User: The target is a DUF3168 domain-containing protein from Bordetella.

Target sequence: MNQWEVQVAIYQRLTTDAPVVSLVGTRVYDDVPQNTVFPYIVIGEASAVEWSQDCGLGADTDVVIHVWDRPSQAGGPQGRKRTKQILQAVYESLHRYNLPIDDTYCVDLQATFQETFLDPDGITRHGVIRFRLLTTYS

Starting binder: RRFLRLNRKEAIEEFWAIFGGALKTYAKHYGADSEFGKFAKSKSPEEKEEFYELMAKYHPEVVKRFEEFYNVQ

Predicted complex (target, then binder):
């Protein structure tokens, strides 16, 4: 199972897809730097289980992508607008995309869960989107 | 699948799968001496349930919407 190659492939896609880049630039991380600038995206650690088909062996990979944002003003519907725009851009960038991954065929890539939250501090917005990636090695 | 009714044990696992990746960010946002900061340093085998409880305490709307989505018991 090639969890690192999956994370690299997602990173490369999100940092080169113009709608995503227009919102977060290249601020896509697996380990968030100190004093990073909002908004930014975090690629969560990929988790995979073996997946078998009649034609070969593959992986069923779960990846969660996080969006963090702090607009200049406190909460409300307008305050979550940019977070929702970033989630939509990530969704469109990856959902059903034939993701190029070293030595692996992307069978399917689907968003399975997404939500946005205003944290209780009244200023931090958190978006999550979960993907299921099916791959085969043959 | 996501329309299954989750018991508590299943909810703890599924919640961790979705939100566990936010732990480092919450530890940073609340500080190293916060409950999140202290939890992030812990390597307890029960950390998924403790994380769920911390999130219920500090981010109840996140837990509420998760439990509504998964129809948690």
């Amino acid at each position: 199972m090639n969890q690192w190659e999956v994370q690299v492939a997602i990173y490369q896609r999100l940092t080169t897809d113009a709608p995503v880049v227009s919102l977060v630039g290249t601020r896509v991380y697996d380990d968030v730097p100190q004093n990073t600038v909002f908004p930014y995206i975090v690629i969560g650690e990929a988790s995979a289980v073996e997946w078998s088909q009649d034609c070969g062996l593959g992986a069923d990979t779960d990846v969660v992508i996080h969006v963090w944002d702090r607009p200049s003003q406190a909460g409300g519907p307008q305050g979550r607008k940019r977070t929702k725009q970033i989630l939509q851009a990530v969704y469109e960038s990856l959902h059903r995309y034939n993701l190029p991954i070293d030595d692996t065929y992307c069978v399917d890539l689907q968003a399975t869960f997404q939500e946005t939250f205003l944290d209780p501090d009244g200023i931090t917005r958190h978006g999550v989107i979960r993907f299921r990636l099916l791959t085969t090695y043959s | 699948r996501r329309f299954l009714r989750l018991n508590r044990k299943e909810a703890i696992e599924e919640f961790w799968a979705i939100f566990g990746g936010a732990l480092k960010t919450y530890a940073k946002h609340y500080g190293a001496d916060s409950e999140f900061g202290k939890f992030a340093k812990s390597k307890s085998p029960e950390e998924k349930e403790e994380f769920y409880e911390l999130m219920a305490k500090y981010h109840p709307e996140v837990v509420k919407r998760f439990e509504e989505f998964y129809n948690v018991q």

Model: All structures and binding changes here are computed predictions, unconfirmed by measurement.

User: Would you expect R2T/G21Y to help this binder engage the target?

Model: No, it should hinder engagement severely. Binder position 2 makes no lasting contact either way. In helix 1, G21 only grazes target H66, while Y21 reaches target V42 and G44 and hydrogen-bonds to the D30 backbone. These added contacts don't explain the loss, though the ring may be too bulky here. The starting binder remains the current lead.

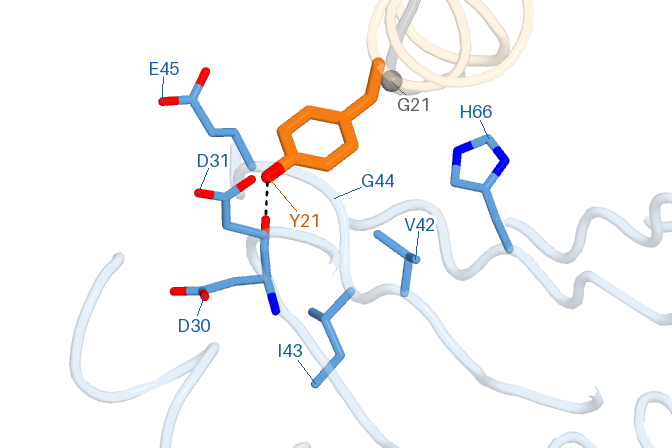
G21Y near target D30, V42, G44 and H66, with the old side chain gray, the new one orange and target residues blue. Each close-up shows one of several predicted models, with close polar atoms joined by dashes; the text goes by what most predictions agree on, which may be fewer bonds.

User: True or false: with A17S/N71G, the binder no longer binds as well as the current lead.

Model: False; it is predicted to bind about as well. In helix 1, serine turns A17's glancing contact with target R130 into a hydrogen bond, while binder position 71 stays uninvolved. Binder H59 loses contact with target D119 and P120, possibly offsetting any gain. Neither mutation is kept.

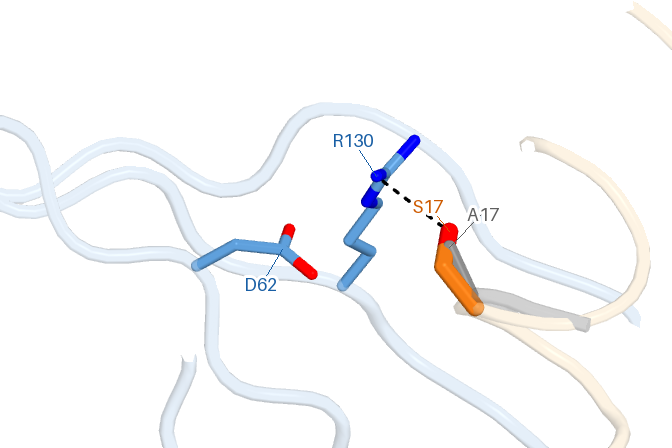
A17S beside target D62 and R130.

User: Is R2K/R65L a gain or a loss for binding?

Model: Seemingly a wash in the predictions, so the lead stands. Binder position 2 again makes no steady contact. In helix 4, R65 forms a salt bridge with target E115 and a hydrogen bond to the T116 backbone, but sits near the like-charged R80. Leucine gives up both the attractions and the repulsion, resting against target F113, E115 and F117, which may be an even trade.

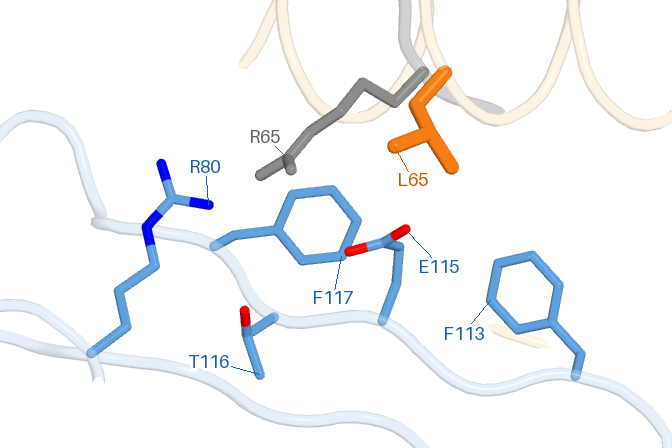
R65L among target R80, F113, E115, T116 and F117.

User: Is the Y58R/F69H variant a weaker or stronger partner for the target?

Model: Stronger, the predictions suggest, and it becomes the current lead. In helix 4, H69 preserves the phenylalanine's contact with target F113, and its polar ring adds a hydrogen bond to the T112 backbone. In helix 3, R58 loses the tyrosine's faint contact with target P120. The new bond is a plausible cause, but neither mutation is tested alone.

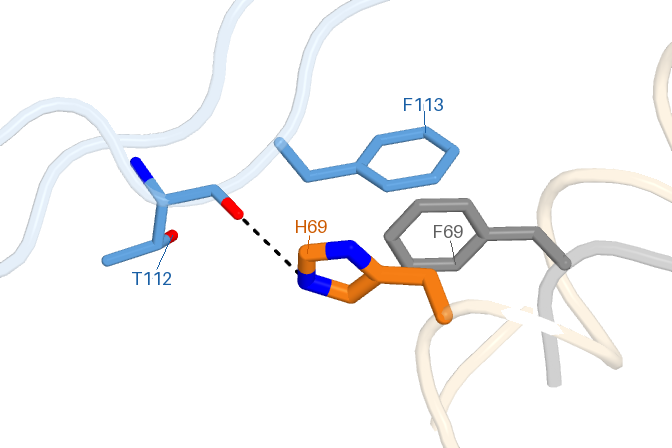
F69H beside target T112 and F113.

User: Is this a worse binder after I18V/F66Q than the current lead?

Model: Yes, it is predicted to bind far worse, and both are dropped. In helix 1, V18 keeps the isoleucine's contacts with target F113 and R130 and adds V128. In helix 4, Q66 still meets F113, but binder Y70 stops lying against it. A polar amide may be a poorer neighbour for that ring than phenylalanine, though either mutation could contribute.

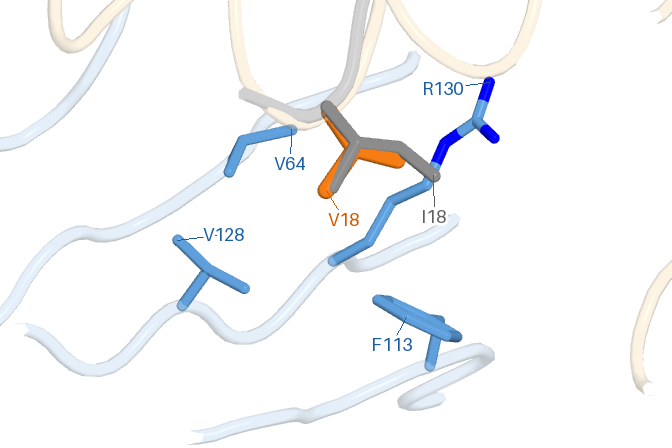
I18V among target V64, F113, V128 and R130.

User: Is K28R/F36M a favourable change for binding?

Model: It is predicted to be neutral and is not kept. In helix 1, K28 forms a salt bridge with target D31 and a hydrogen bond to the V32 backbone, whereas arginine simply leans on V32. In helix 2, M36 loses a marginal contact with target P120. Binder Y26 gains hydrogen bonds to target D119 and H126, which may compensate.

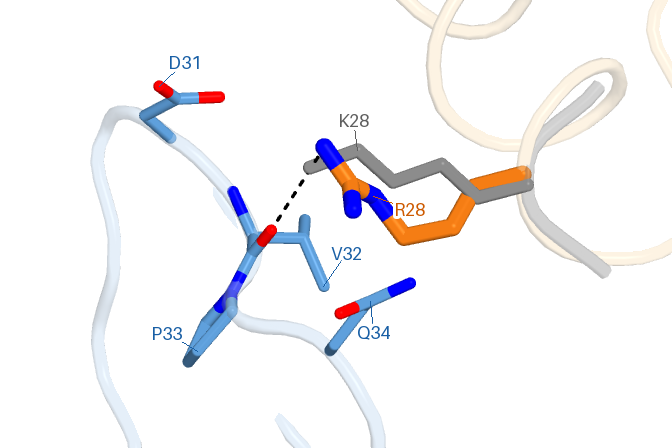
K28R near target D31, V32, P33 and Q34.

User: Would you expect F66H to help the binder engage the target?

Model: No, it should weaken engagement greatly, so F66 stays. The phenylalanine rests on target F113, but histidine holds no steady contact, and binder Y70 also slips off F113. Being aromatic is apparently not enough; this position seems to need a hydrophobic ring.

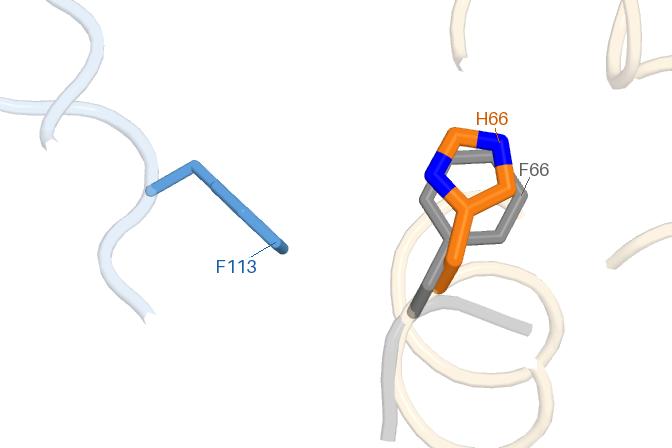
Binder mutation F66H beside target F113.

User: True or false: with F66E, the binder no longer binds as well as the current lead.

Model: True, it is predicted to bind far less well, and is discarded. Glutamate loses the contact with target F113, and binder H29 comes away from target F38 and W68. With glutamine and histidine also in poorly performing variants, polarity here looks costly, perhaps because F66 also steadies the binder's helices.

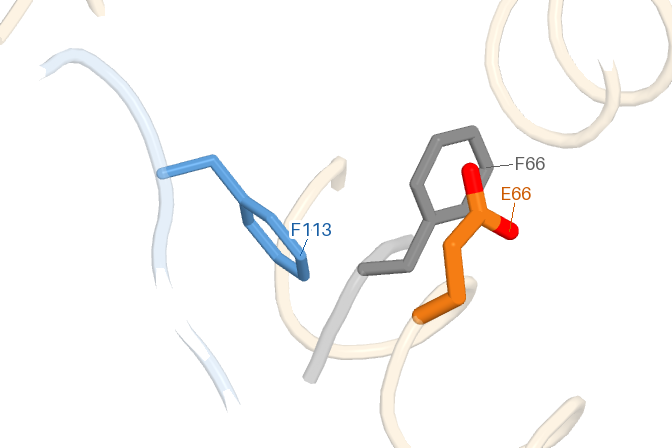
F66E beside target F113.

User: Is V62I/R65E a gain or a loss?

Model: Seemingly a loss, as modelled, so neither is kept. In helix 4, I62 touches target E115 and F117 just as valine does. Binder E65, however, replaces a salt bridge to E115 with a like charge beside it. Since the earlier leucine variant tolerates losing that bridge, repulsion is a likelier explanation, though V62I may contribute.

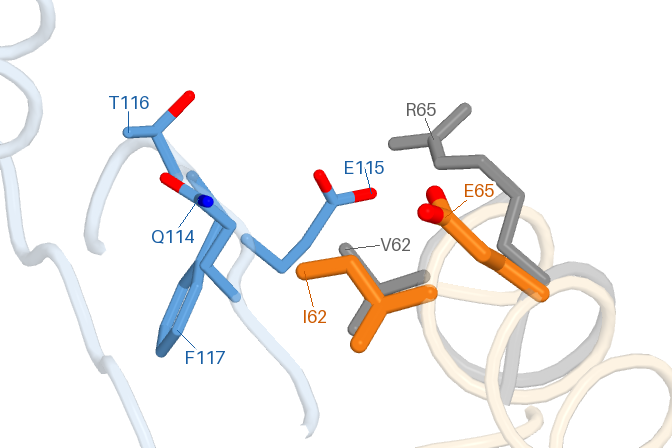
V62I/R65E near target E115, T116 and F117.

User: Is the H59D/Y70M variant a weaker or stronger partner?

Model: Weaker, it appears from the predictions, and the lead is unchanged. The binder's loop residue H59 lies against target F117, which aspartate only skims. In helix 4, Y70 contacts target F113 and hydrogen-bonds to R130, while methionine merely brushes both. Either loosening could be responsible.

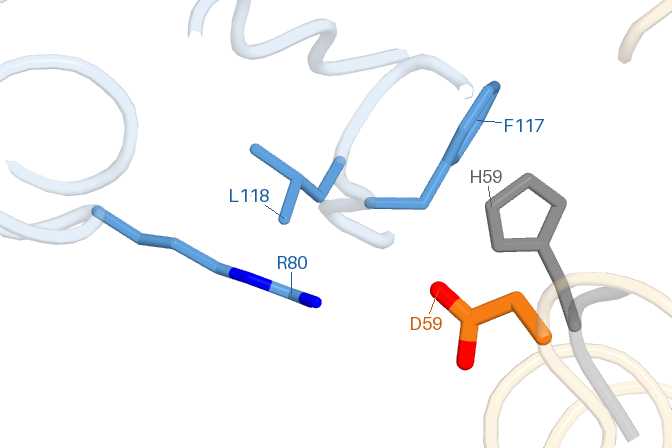
H59D near target R80, F117 and L118.

User: Is the binder worse after Y30R/H69W than the current lead?

Model: Yes, it is expected to bind far worse, so both are rejected. In helix 1, Y30 hydrogen-bonds to target D119, D121 and T124; arginine, despite its complementary charge, only rests against D121. Binder W69 retains the T112 backbone bond and F113 contact, but neighbouring Y70 loses its hold on target F113 and R130, perhaps displaced by the larger ring. The two effects cannot be separated.

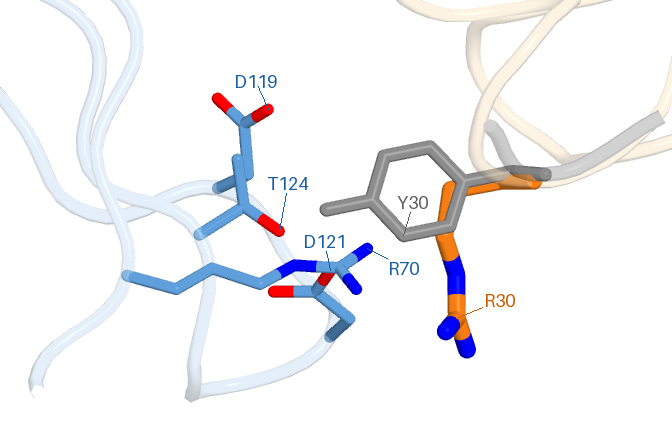
Y30R near target R70, D119, D121 and T124.

User: Is E14G a favourable change for binding?

Model: No, it is predicted to be unfavourable, and E14 stays. This helix 1 glutamate forms a salt bridge with target R130, which glycine cannot replace. The lost charge pair probably matters, and glycine may also loosen the helix.

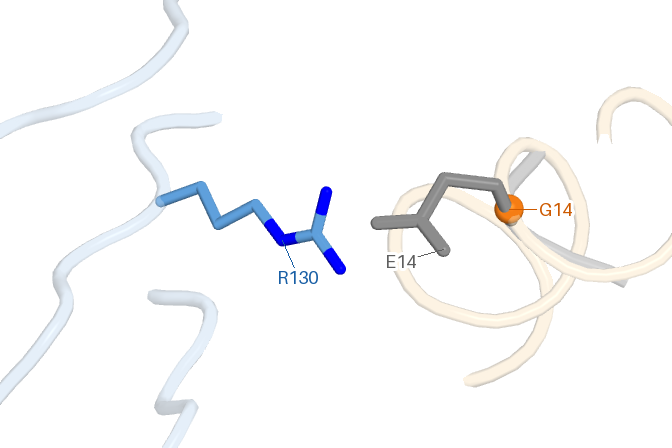
E14G near target R130.

User: Would you expect A22S/H59Y to help engagement?

Model: No, predicted engagement seems unaffected, and the lead stands. In helix 1, S22 gains a hydrogen bond to target H66, which alanine only grazes. Binder Y59 keeps the F117 contact and hydrogen-bonds to the target's L118 backbone. The new bonds may merely repay the cost of taking polar groups out of water.

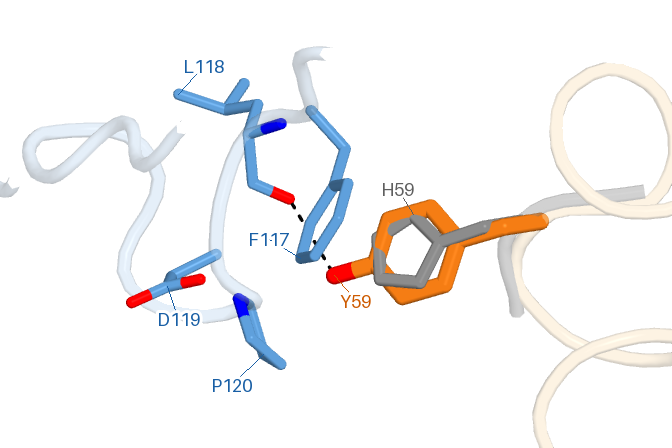
H59Y beside target F117, L118, D119 and P120.

User: True or false: with E14R/Y70L, the binder no longer binds as well as the current lead.

Model: True, its predicted binding is far poorer, so neither is retained. Binder R14 loses the salt bridge to target R130 and now shares its charge. Binder L70 loses the tyrosine's hydrogen bond to R130 and its contact with F113. Stripping R130 of both partners may explain why the drop is larger than with E14G.

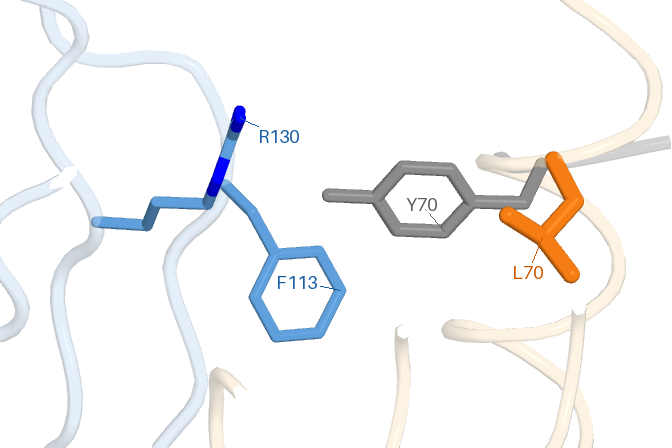
Y70L near target F113 and R130.

User: Is T25I/H59Y a gain or a loss?

Model: Seemingly neither, by prediction, and it is not carried forward. In helix 1, I25 stays against target V32 and W68, exchanging Y40 for V42. Binder Y59 again bonds to the L118 backbone, while binder H29 loses target F38 and W68. The contacts appear to be rearranged without net benefit.

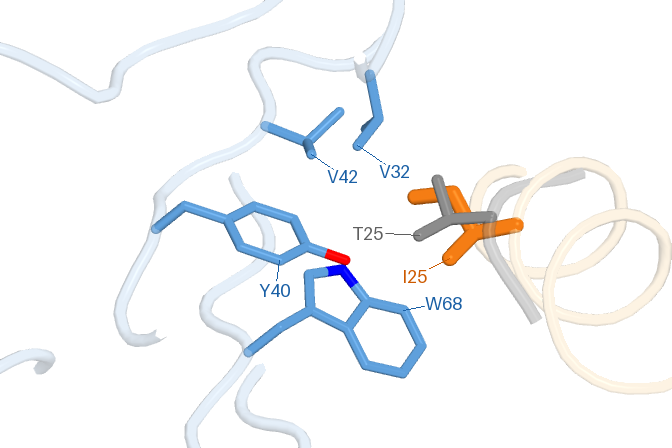
T25I among target V32, Y40, V42 and W68.

User: Is the F15L variant a weaker or stronger partner?

Model: Apparently neither, as computed, so F15 stays. Neither side chain at this helix 1 position holds a contact with the target, which probably explains why the hydrophobic swap is tolerated.

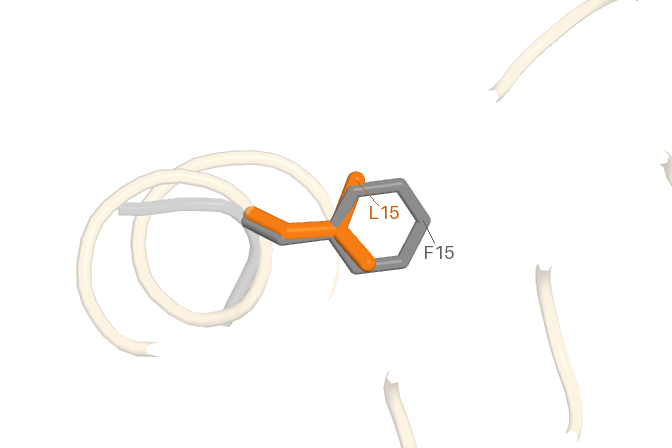
F15L, with no target residue close enough to be drawn.

User: Is the binder worse after H59I than the current lead?

Model: No, it is predicted to bind better and becomes the current lead. Histidine in this loop rests on target F117, while isoleucine extends the contact to D119 and P120. A branched hydrophobic side chain plausibly fits well between the phenyl and proline rings. Binder Y26 also gains hydrogen bonds to target D119 and H126, but those appear in unimproved variants too.

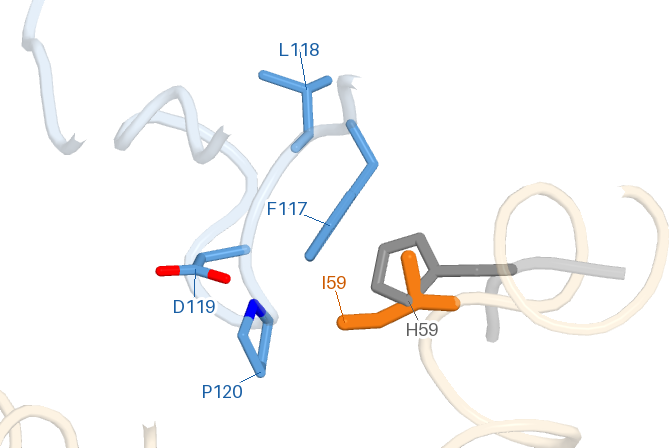
H59I beside target F117, L118, D119 and P120.

User: Is I59R a favourable change for binding?

Model: No, the prediction is unfavourable, and I59 stays. Arginine gains a salt bridge with target D119 and still touches P120, but loses F117, while binder Y26 loses its hydrogen bond to D119. Hydrophobic contact with F117 seems worth more here than a charge pair.

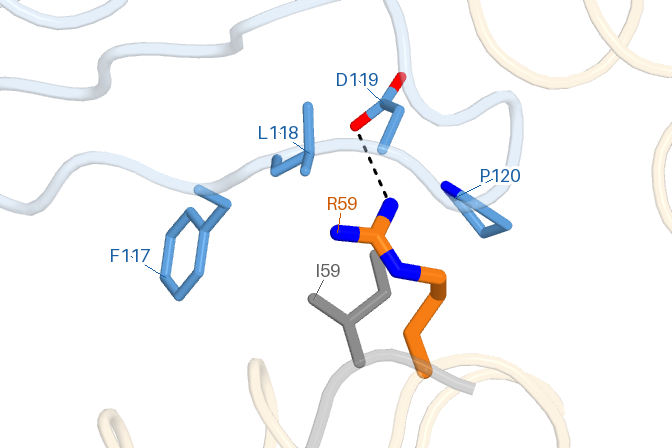
I59R beside target F117, L118, D119 and P120.

User: Which design is best overall, and what does this target want from a binder?

Model: The best carries Y58R/H59I/F69H. It is predicted to bind far better than the starting binder, with a confidently modelled interface.

Final binder: RRFLRLNRKEAIEEFWAIFGGALKTYAKHYGADSEFGKFAKSKSPEEKEEFYELMAKRIPEVVKRFEEHYNVQ

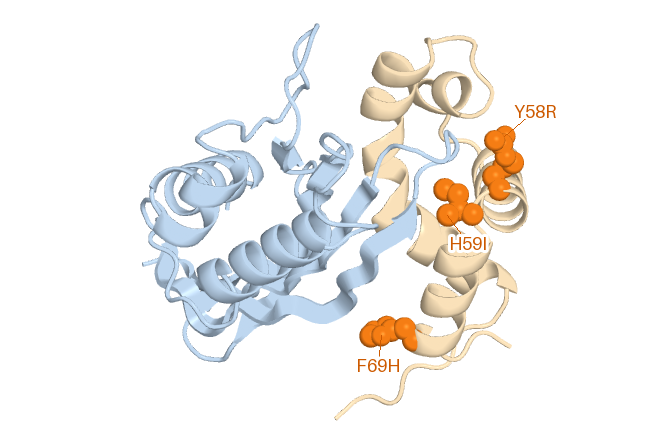
The final complex, with the target pale blue, the binder pale orange and side chains that differ from the start as orange spheres.

Model: The predictions favour hydrophobic cover over the target's strand residues F113, F117 and V128, supplied by binder I18, F19, I59, V62 and F66. The clearest preferences are phenylalanine at 66 and isoleucine at 59. Further along helix 1, binder A22, T25 and H29 cover target W68.

Around that core, they favour well-placed polar partners: binder E14 and Y70 for target R130, and binder Y26 and Y30 for target D119, D121 and H126. Binder H69 and R58 bond to the target backbone at T112 and P120 in the final model, though their separate contributions are unknown.

They disfavour polar replacements for binder F66, charged residues at 59 and removal of the acid at 14. On the less certain evidence of paired mutations, they also argue against an acid at 65, a bulky ring at 21, tryptophan at 69 and replacing Y30 or Y70. An extra hydrogen bond or salt bridge does not by itself guarantee better predicted binding.